Scientist: The target is a bacterial riboflavin kinase: MPKLRGKVVSGMGNFSVWIERLRDHYLRKTGMLLFPGTLNLQLDEPWFVPAGSLRLEAAEYGGTVTVNIVPCSIFGRPAFILRTTANEEGRGHHPRTIIEIATDVKLRDAHQLKDGDCVEVEIASEAALS

The starting nanobody, numbered sequentially along its chain, is: EVQLVESGGGVVQPGGSLRLSCAASGSTSGIIGMYWYRQAAGIERELIATIASHHATDYVDSVKGRFTISRDNSENTMYLQMNSLRAEDTGLYYCAARVYLNNRFREYWGQGTLVTVSS

Co-folded model of the target and the binder:
């Protein structure tokens, strides 16, 4: 399982507004009621969204932004990296060295995180269907 | 590993009600969320209802107000109460679960239970 290491950084709160507005869509996609906010990590190297990753397509909610959803583990808890296709394609404001992580709690509070703290994330591989 | 077994399907008149059950067994502590899907003949399987472990629910528009998803965590059982049934609700109903365990995500499916709404 690929591991990523990064430093906690302060980010823009735009995803918090979008997670709140689209919480039913994220619930459908993830099975999880996402806390409206992300933990942002600055990586040493660019990270690319894996091919075939789960997506919330703009058309599903009548909007213009498609979001890639990549399952991961942080502090042993299930979580999801959220990245717009614009950012993944280099057309947005965030470089591929930034990852934004959502889960069902505010990670900063749950783990008493501050800017500069080093954090490890494991990318979850393939879902097994039975 | 998680095993899901649906029950409660059957034949019912339009306007009638059915309650479906999905019993989960195995490593059930890892269940993040559970789902009901349905599949009518000739159509791809569609998600109709979702429940997270802490009672947040969502429904597609076609069942909203008529169907209620619920979950009894002490019995590891999910339910779908279906009221005001219509012919278009006929299909095979599947229970599914998204599970996180041992740093892995997995999706498990039941075998389905048939609901027939006919006059």
């Amino acid at each position: 399982m690929p591991k990523l290491r990064g430093k906690v950084v302060s980010g823009m709160g735009n995803f918090s507004v979008w997670i709140e507005r689209l919480r039913d869509h994220y619930l459908r996609k993830t099975g999880m009621l996402l806390f409206p906010g992300t933990l942002n990590l600055q990586l040493d190297e660019p990270w690319f969204v894996p091919a075939g990753s789960l997506r919330l397509e703009a058309a599903e909610y009548g909007g213009t932004v498609t979001v890639n959803i990549v399952p991961c583990s942080i502090f042993g808890r299930p979580a999801f990296i959220l990245r717009t296709t614009a950012n993944e394609e280099g057309r947005g404001h965030h470089p591929r060295t930034i990852i934004e992580i959502a889960t069902d709690v505010k990670l900063r509070d749950a783990h008493q995180l501050k800017d500069g703290d080093c954090v490890e994330v494991e990318i979850a591989s393939e879902a097994a269907l039975s | 590993e998680v095993q899901l077994v649906e029950s409660g399907g059957g034949v019912v008149q339009p306007g009638g009600s059915l309650r479906l059950s999905c019993a989960a067994s195995g490593s059930t502590s890892g269940i993040i969320g559970m789902y009901w899907y349905r599949q009518a003949a000739g159509i791809e399987r569609e998600l109709i209802a979702t429940i997270a472990s802490h009672h947040a629910t969502d429904y597609v528009d076609s069942v909203k107000g008529r169907f209620t998803i619920s979950r009894d965590n002490s019995e590891n059982t999910m339910y779908l109460q279906m009221n005001s049934l219509r012919a278009e609700d006929t299909g095979l109903y599947y229970c599914a679960a998204r599970v996180y365990l041992n740093n892995r995500f997995r999706e498990y499916w039941g075998q389905g239970t048939l609901v027939t709404v006919s006059s």

Colleague: The structures and binding effects all come from a prediction model, so they are presumably reasonable estimates, but none is a measurement.

Scientist: What does R98->T/E107->Y do in the binder's CDR3 loop?

Colleague: The pair is predicted to diminish binding. In the parent, meaning the best design so far, R98 hydrogen-bonds to the backbone of target T30, and E107 rests on target L129. The variant cannot be placed reliably on the target, and neither mutation can be singled out. The parent stays.

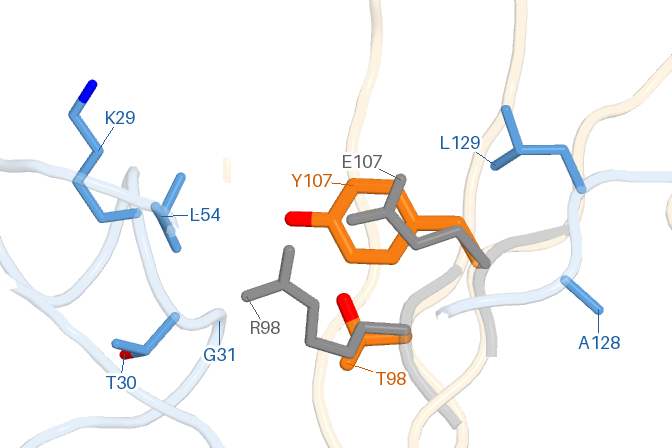
R98->T/E107->Y laid onto the parent's pose near target T30 and L129, with old side chains gray, new ones orange and target residues blue. Throughout, dashed lines are the polar contacts of just the one model drawn; the text goes by what most predictions agree on, which may be fewer bonds.

Scientist: What about G33->E in CDR1?

Colleague: That variant is expected to be a weaker binder, so glycine stays. Binder G33 only grazes target G31, and the glutamate version has no dependable pose. There may be too little room for a charged side chain.

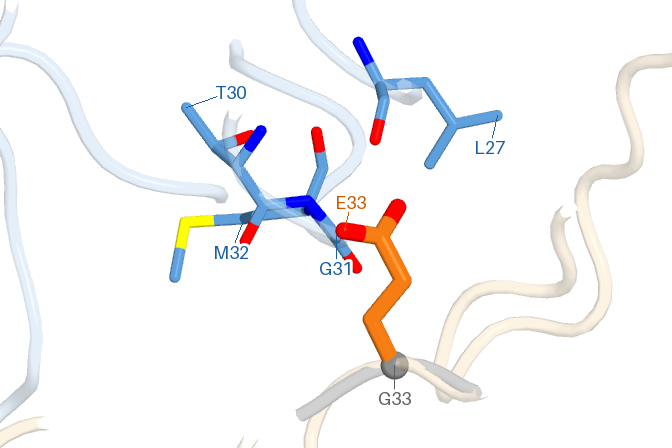
G33->E laid onto the parent's pose near target T30, G31 and M32.

Scientist: And R98->Y on its own?

Colleague: It is predicted to diminish binding, and we keep R98. No convincing complex emerges with tyrosine. Arginine's flexible arm and hydrogen-bond donors probably suit the backbone of target T30 better than a stiff ring does.

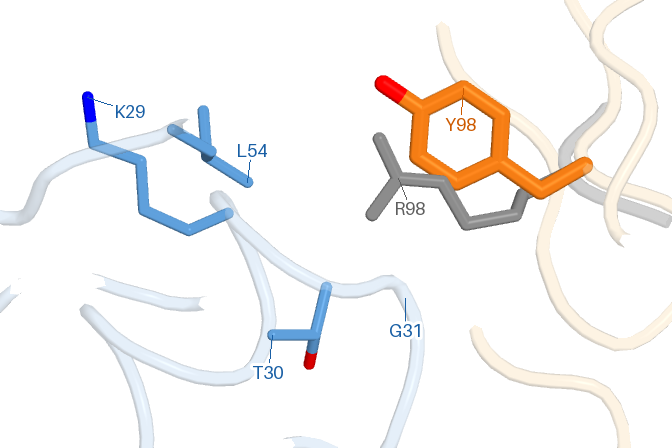
R98->Y beside target K29, T30 and G31.

Scientist: How does R104->N fare in CDR3?

Colleague: It is predicted to boost binding, and this variant becomes the parent. Arginine brushes target M1 and S125, while asparagine brushes only S125. Next door, binder F105 gains packing against target E126, so the benefit may be indirect.

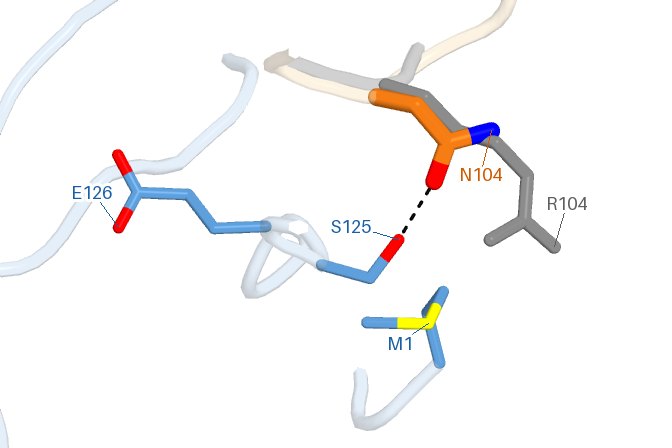
R104->N near target M1, S125 and E126.

Scientist: Y100->F removes a hydroxyl from CDR3. What happens?

Colleague: The variant is expected to be a stronger binder, and F100 is carried forward. The hydrogen bond to target S73 disappears, but the ring still lies against target S73, R77 and P78, and binder W109 gains contact with target S130. The ring seems to be what counts. A hydroxyl must shed water to enter an interface, and its hydrogen bond may not repay that cost.

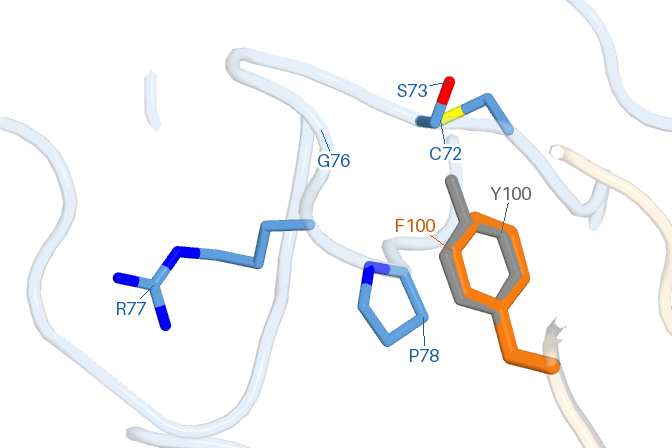
Y100->F beside target S73, G76, R77 and P78.

Scientist: What comes of Y35->H in CDR1?

Colleague: Binding is predicted to diminish, so Y35 remains. Tyrosine hydrogen-bonds to the backbone of target G31, which the shorter histidine hardly reaches. Binder F105 and W109 also lose packing on target E126 and S130, although the backbone of binder Y59 gains a hydrogen bond to target R28.

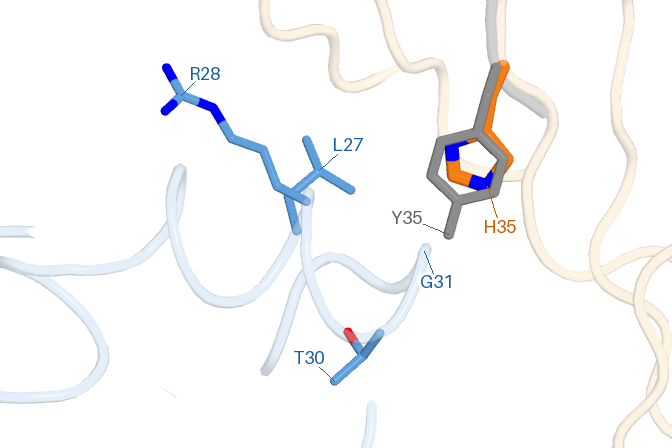
Y35->H near target L27, R28 and G31.

Scientist: Back in CDR3, what does E107->L do?

Colleague: It is predicted to boost binding and joins the parent. Glutamate only skims target L129 and S130, whereas L107 forms backbone-to-backbone hydrogen bonds with target A127 and L129. Since those bonds involve the main chain, leucine may help by letting the loop settle along the target's C-terminal end. Binder Y35, R98 and F100 gain packing too, while binder N103 and N104 lose hydrogen bonds to target S73 and S125.

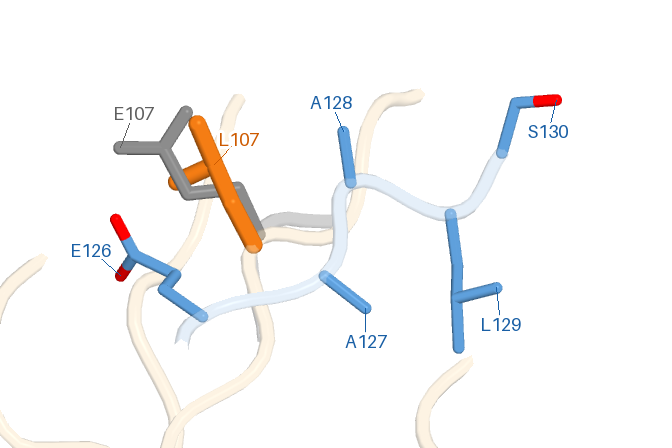
E107->L alongside target A127, L129 and S130.

Scientist: On that parent, what is the effect of R98->F?

Colleague: This is expected to be a far weaker binder, and it is set aside. R98 now hydrogen-bonds to the backbone of target K29 and T30 and forms a salt bridge with target E126. Phenylalanine's side chain can do neither. The nanobody docks differently, with F98 on target P71, P78 and F80, the patch binder F105 otherwise occupies.

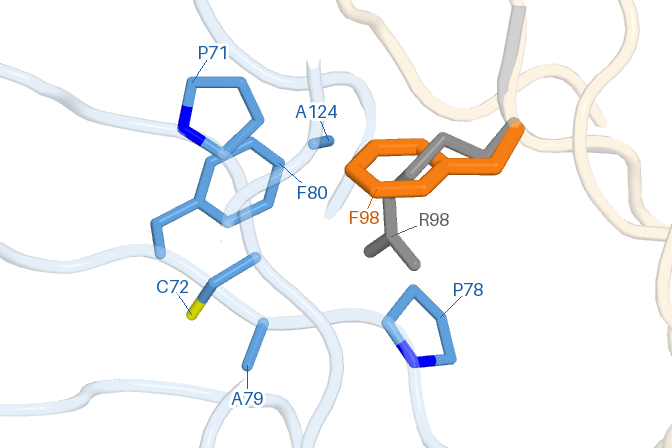
R98->F near target P71, P78 and F80, with the parent laid onto the variant's pose.

Scientist: And R106->M, also in CDR3?

Colleague: Predicted binding is about the same, so the parent stands. Both side chains lean on target L129, suggesting that this contact needs no positive charge. Binder Y35 loses its packing on target G31 at no evident cost.

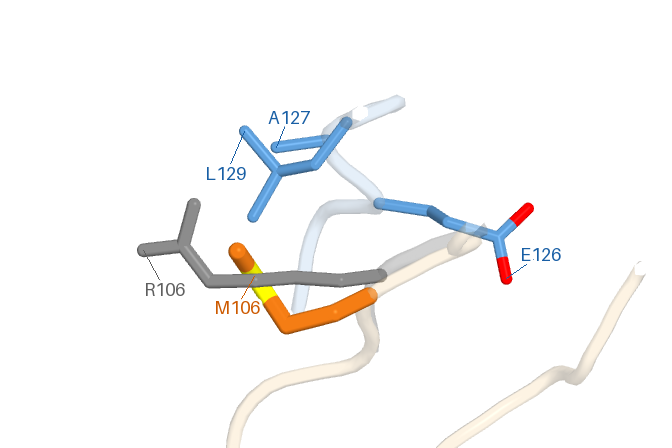
R106->M beside target E126, A127 and L129.

Scientist: What if N104->R restores the original residue?

Colleague: Binding is expected to be essentially unchanged, and N104 stays. Arginine packs against target M1, which asparagine only grazes, while binder F105 loses a backbone hydrogen bond with target S125. These may cancel out. Asparagine's earlier advantage seems to depend on the surrounding sequence.

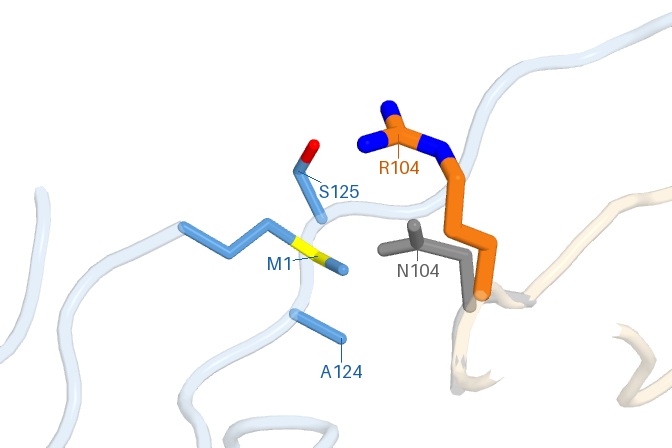
N104->R near target M1, A124 and S125.

Scientist: How does the trial of D58->Y/R106->Y, in CDR2 and CDR3, turn out?

Colleague: Together they are predicted to boost binding, and both enter the parent. Binder D58 forms a salt bridge with target R28 but sits close to the negative charge of target D24. Y58 gives up the bridge, removes that likely repulsion and packs against target D24, L27 and R28. Y106 keeps the contact with target L129 and adds A127. Either mutation could account for the gain.

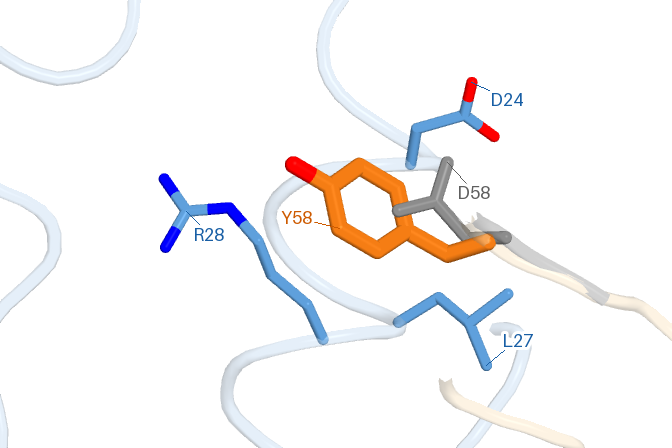
D58->Y beside target D24, L27 and R28.

Scientist: What about T50->Q in CDR2?

Colleague: The result is expected to be a weaker binder, so T50 is retained. Threonine sits against target L27 and R28. Glutamine gains a hydrogen bond to the L27 backbone but loses the R28 contact. Binder Y35 and N103 also lose hydrogen bonds to target G31 and E122, and binder Y58 loses packing on target L27. The longer side chain may unsettle its neighbours.

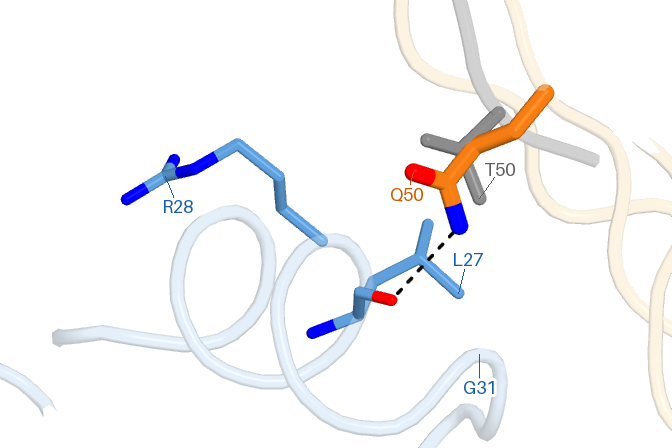
T50->Q near target L27, R28 and G31.

Scientist: What happens with I32->S/Y35->D in CDR1?

Colleague: The pair is predicted to diminish binding sharply and is dropped. In the parent, I32 makes hydrophobic contact with target M32 and P78, and Y35 bonds to the backbone of target G31. The variant has no reliable pose. Small polar residues probably cannot fill these roles, though this trial cannot separate their effects.

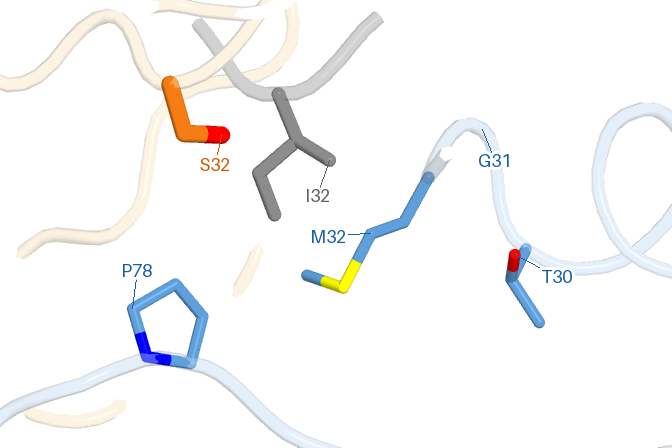
I32->S near target G31, M32 and P78.

Scientist: And Y108->F at the end of CDR3?

Colleague: It is expected to bind about as well as the parent, which keeps Y108. Either ring rests on target L129, so the hydroxyl looks dispensable. Binder N103 loses its hydrogen bond to target E122 with little apparent effect.

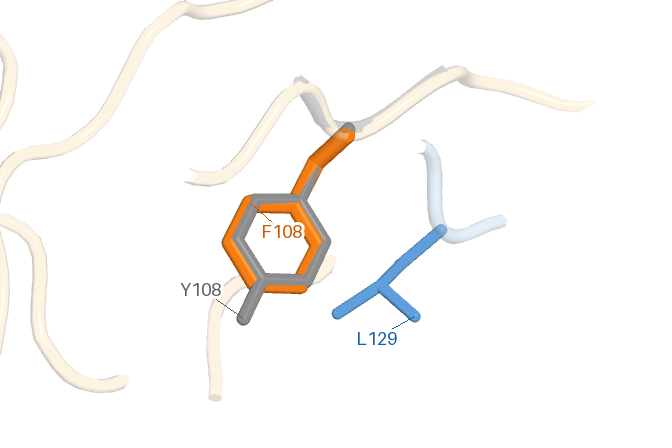
Y108->F beside target L129.

Scientist: What does Y108->M do at the same position?

Colleague: Predicted binding again holds level, and the parent is unchanged. Methionine also lies against target L129, so a sizeable hydrophobic surface seems sufficient, aromatic or not.

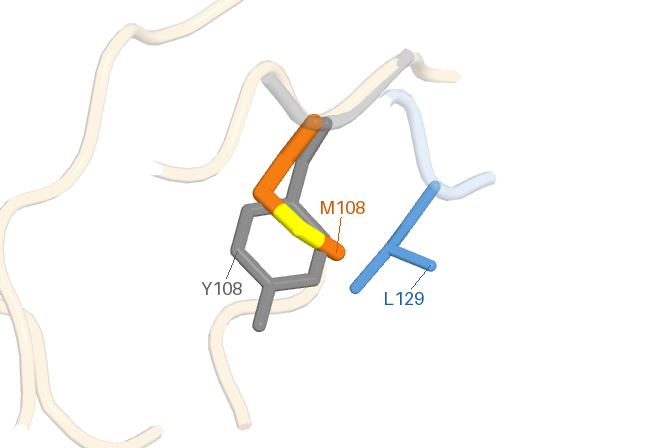
Y108->M beside target L129.

Scientist: How does R98->Q/F105->K fare in CDR3?

Colleague: It is expected to be a much weaker binder, and neither mutation is kept. Glutamine cannot reproduce R98's salt bridge with target E126. Binder F105 nestles among target P71, C72, P78, F80 and A124, a largely nonpolar patch likely to suit lysine poorly. No trustworthy pose emerges, and each mutation's share of the loss is unknown.

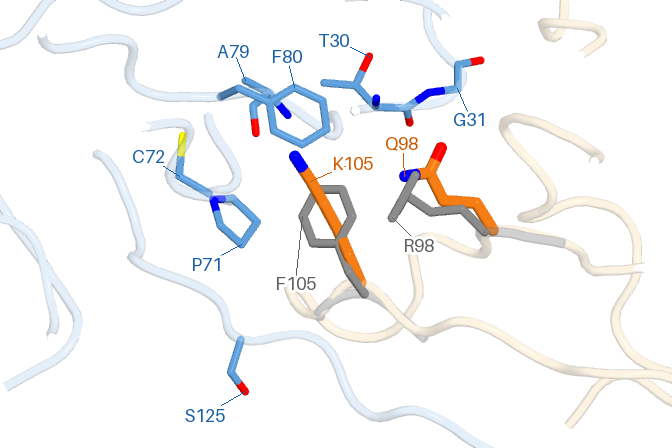
R98->Q/F105->K laid onto the parent's pose near target T30, P71, C72 and F80.

Scientist: What about N104->V?

Colleague: Valine is predicted to diminish binding, so asparagine stays. Both only brush the target around S125, which explains little. Elsewhere, binder R98 loses its bond to the backbone of target K29, binder F100 loses contact with target G76, and binder N103 rearranges its contacts. Branched valine may alter the loop's shape.

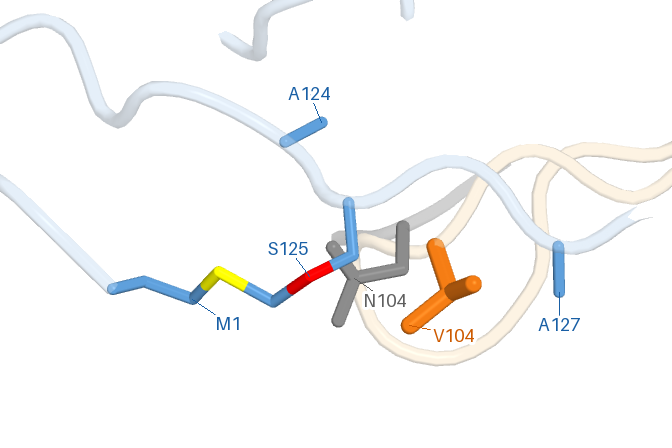
N104->V near target M1, A124, S125 and A127.

Scientist: And Y35->L in CDR1?

Colleague: That is expected to give a weaker binder, and Y35 stays. Leucine cannot supply the hydrogen bond to target G31 and finds no lasting contact. Binder I32 also loses its packing on target M32 and P78, and binder R98 its bond to target K29. With histidine faring similarly, tyrosine's reach and hydroxyl appear to matter.

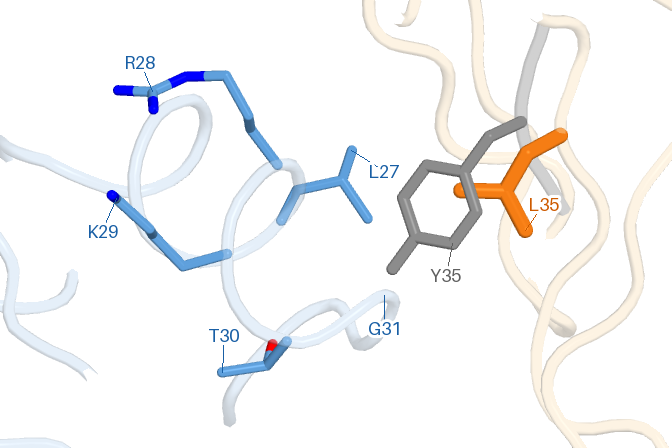
Y35->L near target K29, T30 and G31.

Scientist: Which design comes out best overall?

Colleague: The one carrying D58->Y/Y100->F/R104->N/R106->Y/E107->L. Its interface is modelled with confidence, and it is expected to be a far stronger binder than the start: EVQLVESGGGVVQPGGSLRLSCAASGSTSGIIGMYWYRQAAGIERELIATIASHHATYYVDSVKGRFTISRDNSENTMYLQMNSLRAEDTGLYYCAARVFLNNNFYLYWGQGTLVTVSS

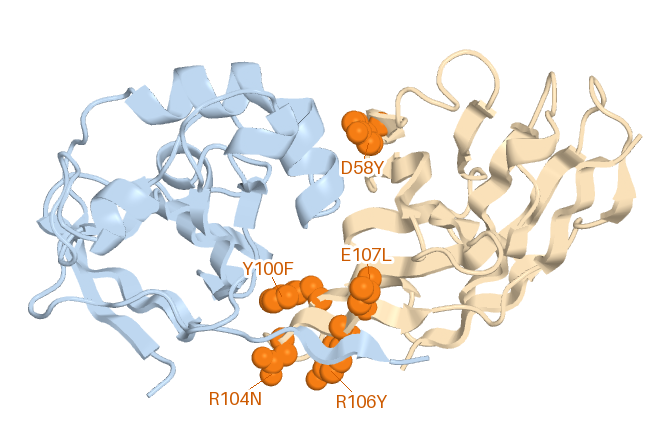
The final complex, with the target pale blue, the binder pale orange and side chains that differ from the start as orange spheres.

Scientist: So what does this target want from a binder?

Colleague: The predictions favor long hydrogen-bond donors, binder Y35 and R98, reaching the backbone at the end of a target helix, K29 to G31, with R98 also pairing with target E126. They favor nonpolar side chains around target P78, supplied by binder I32, F100 and F105, and leucine at binder 107, whose backbone pairs with the target's C-terminal end. Tyrosines at binder 58 and 106 are favored as a pair, while 108 accepts tyrosine, phenylalanine or methionine.

They argue against replacing binder Y35 or R98, putting longer polar residues at binder 33 or 50, or placing valine at 104. Polar replacements at binder 32 and 105 also look risky, though they appear only alongside other mutations.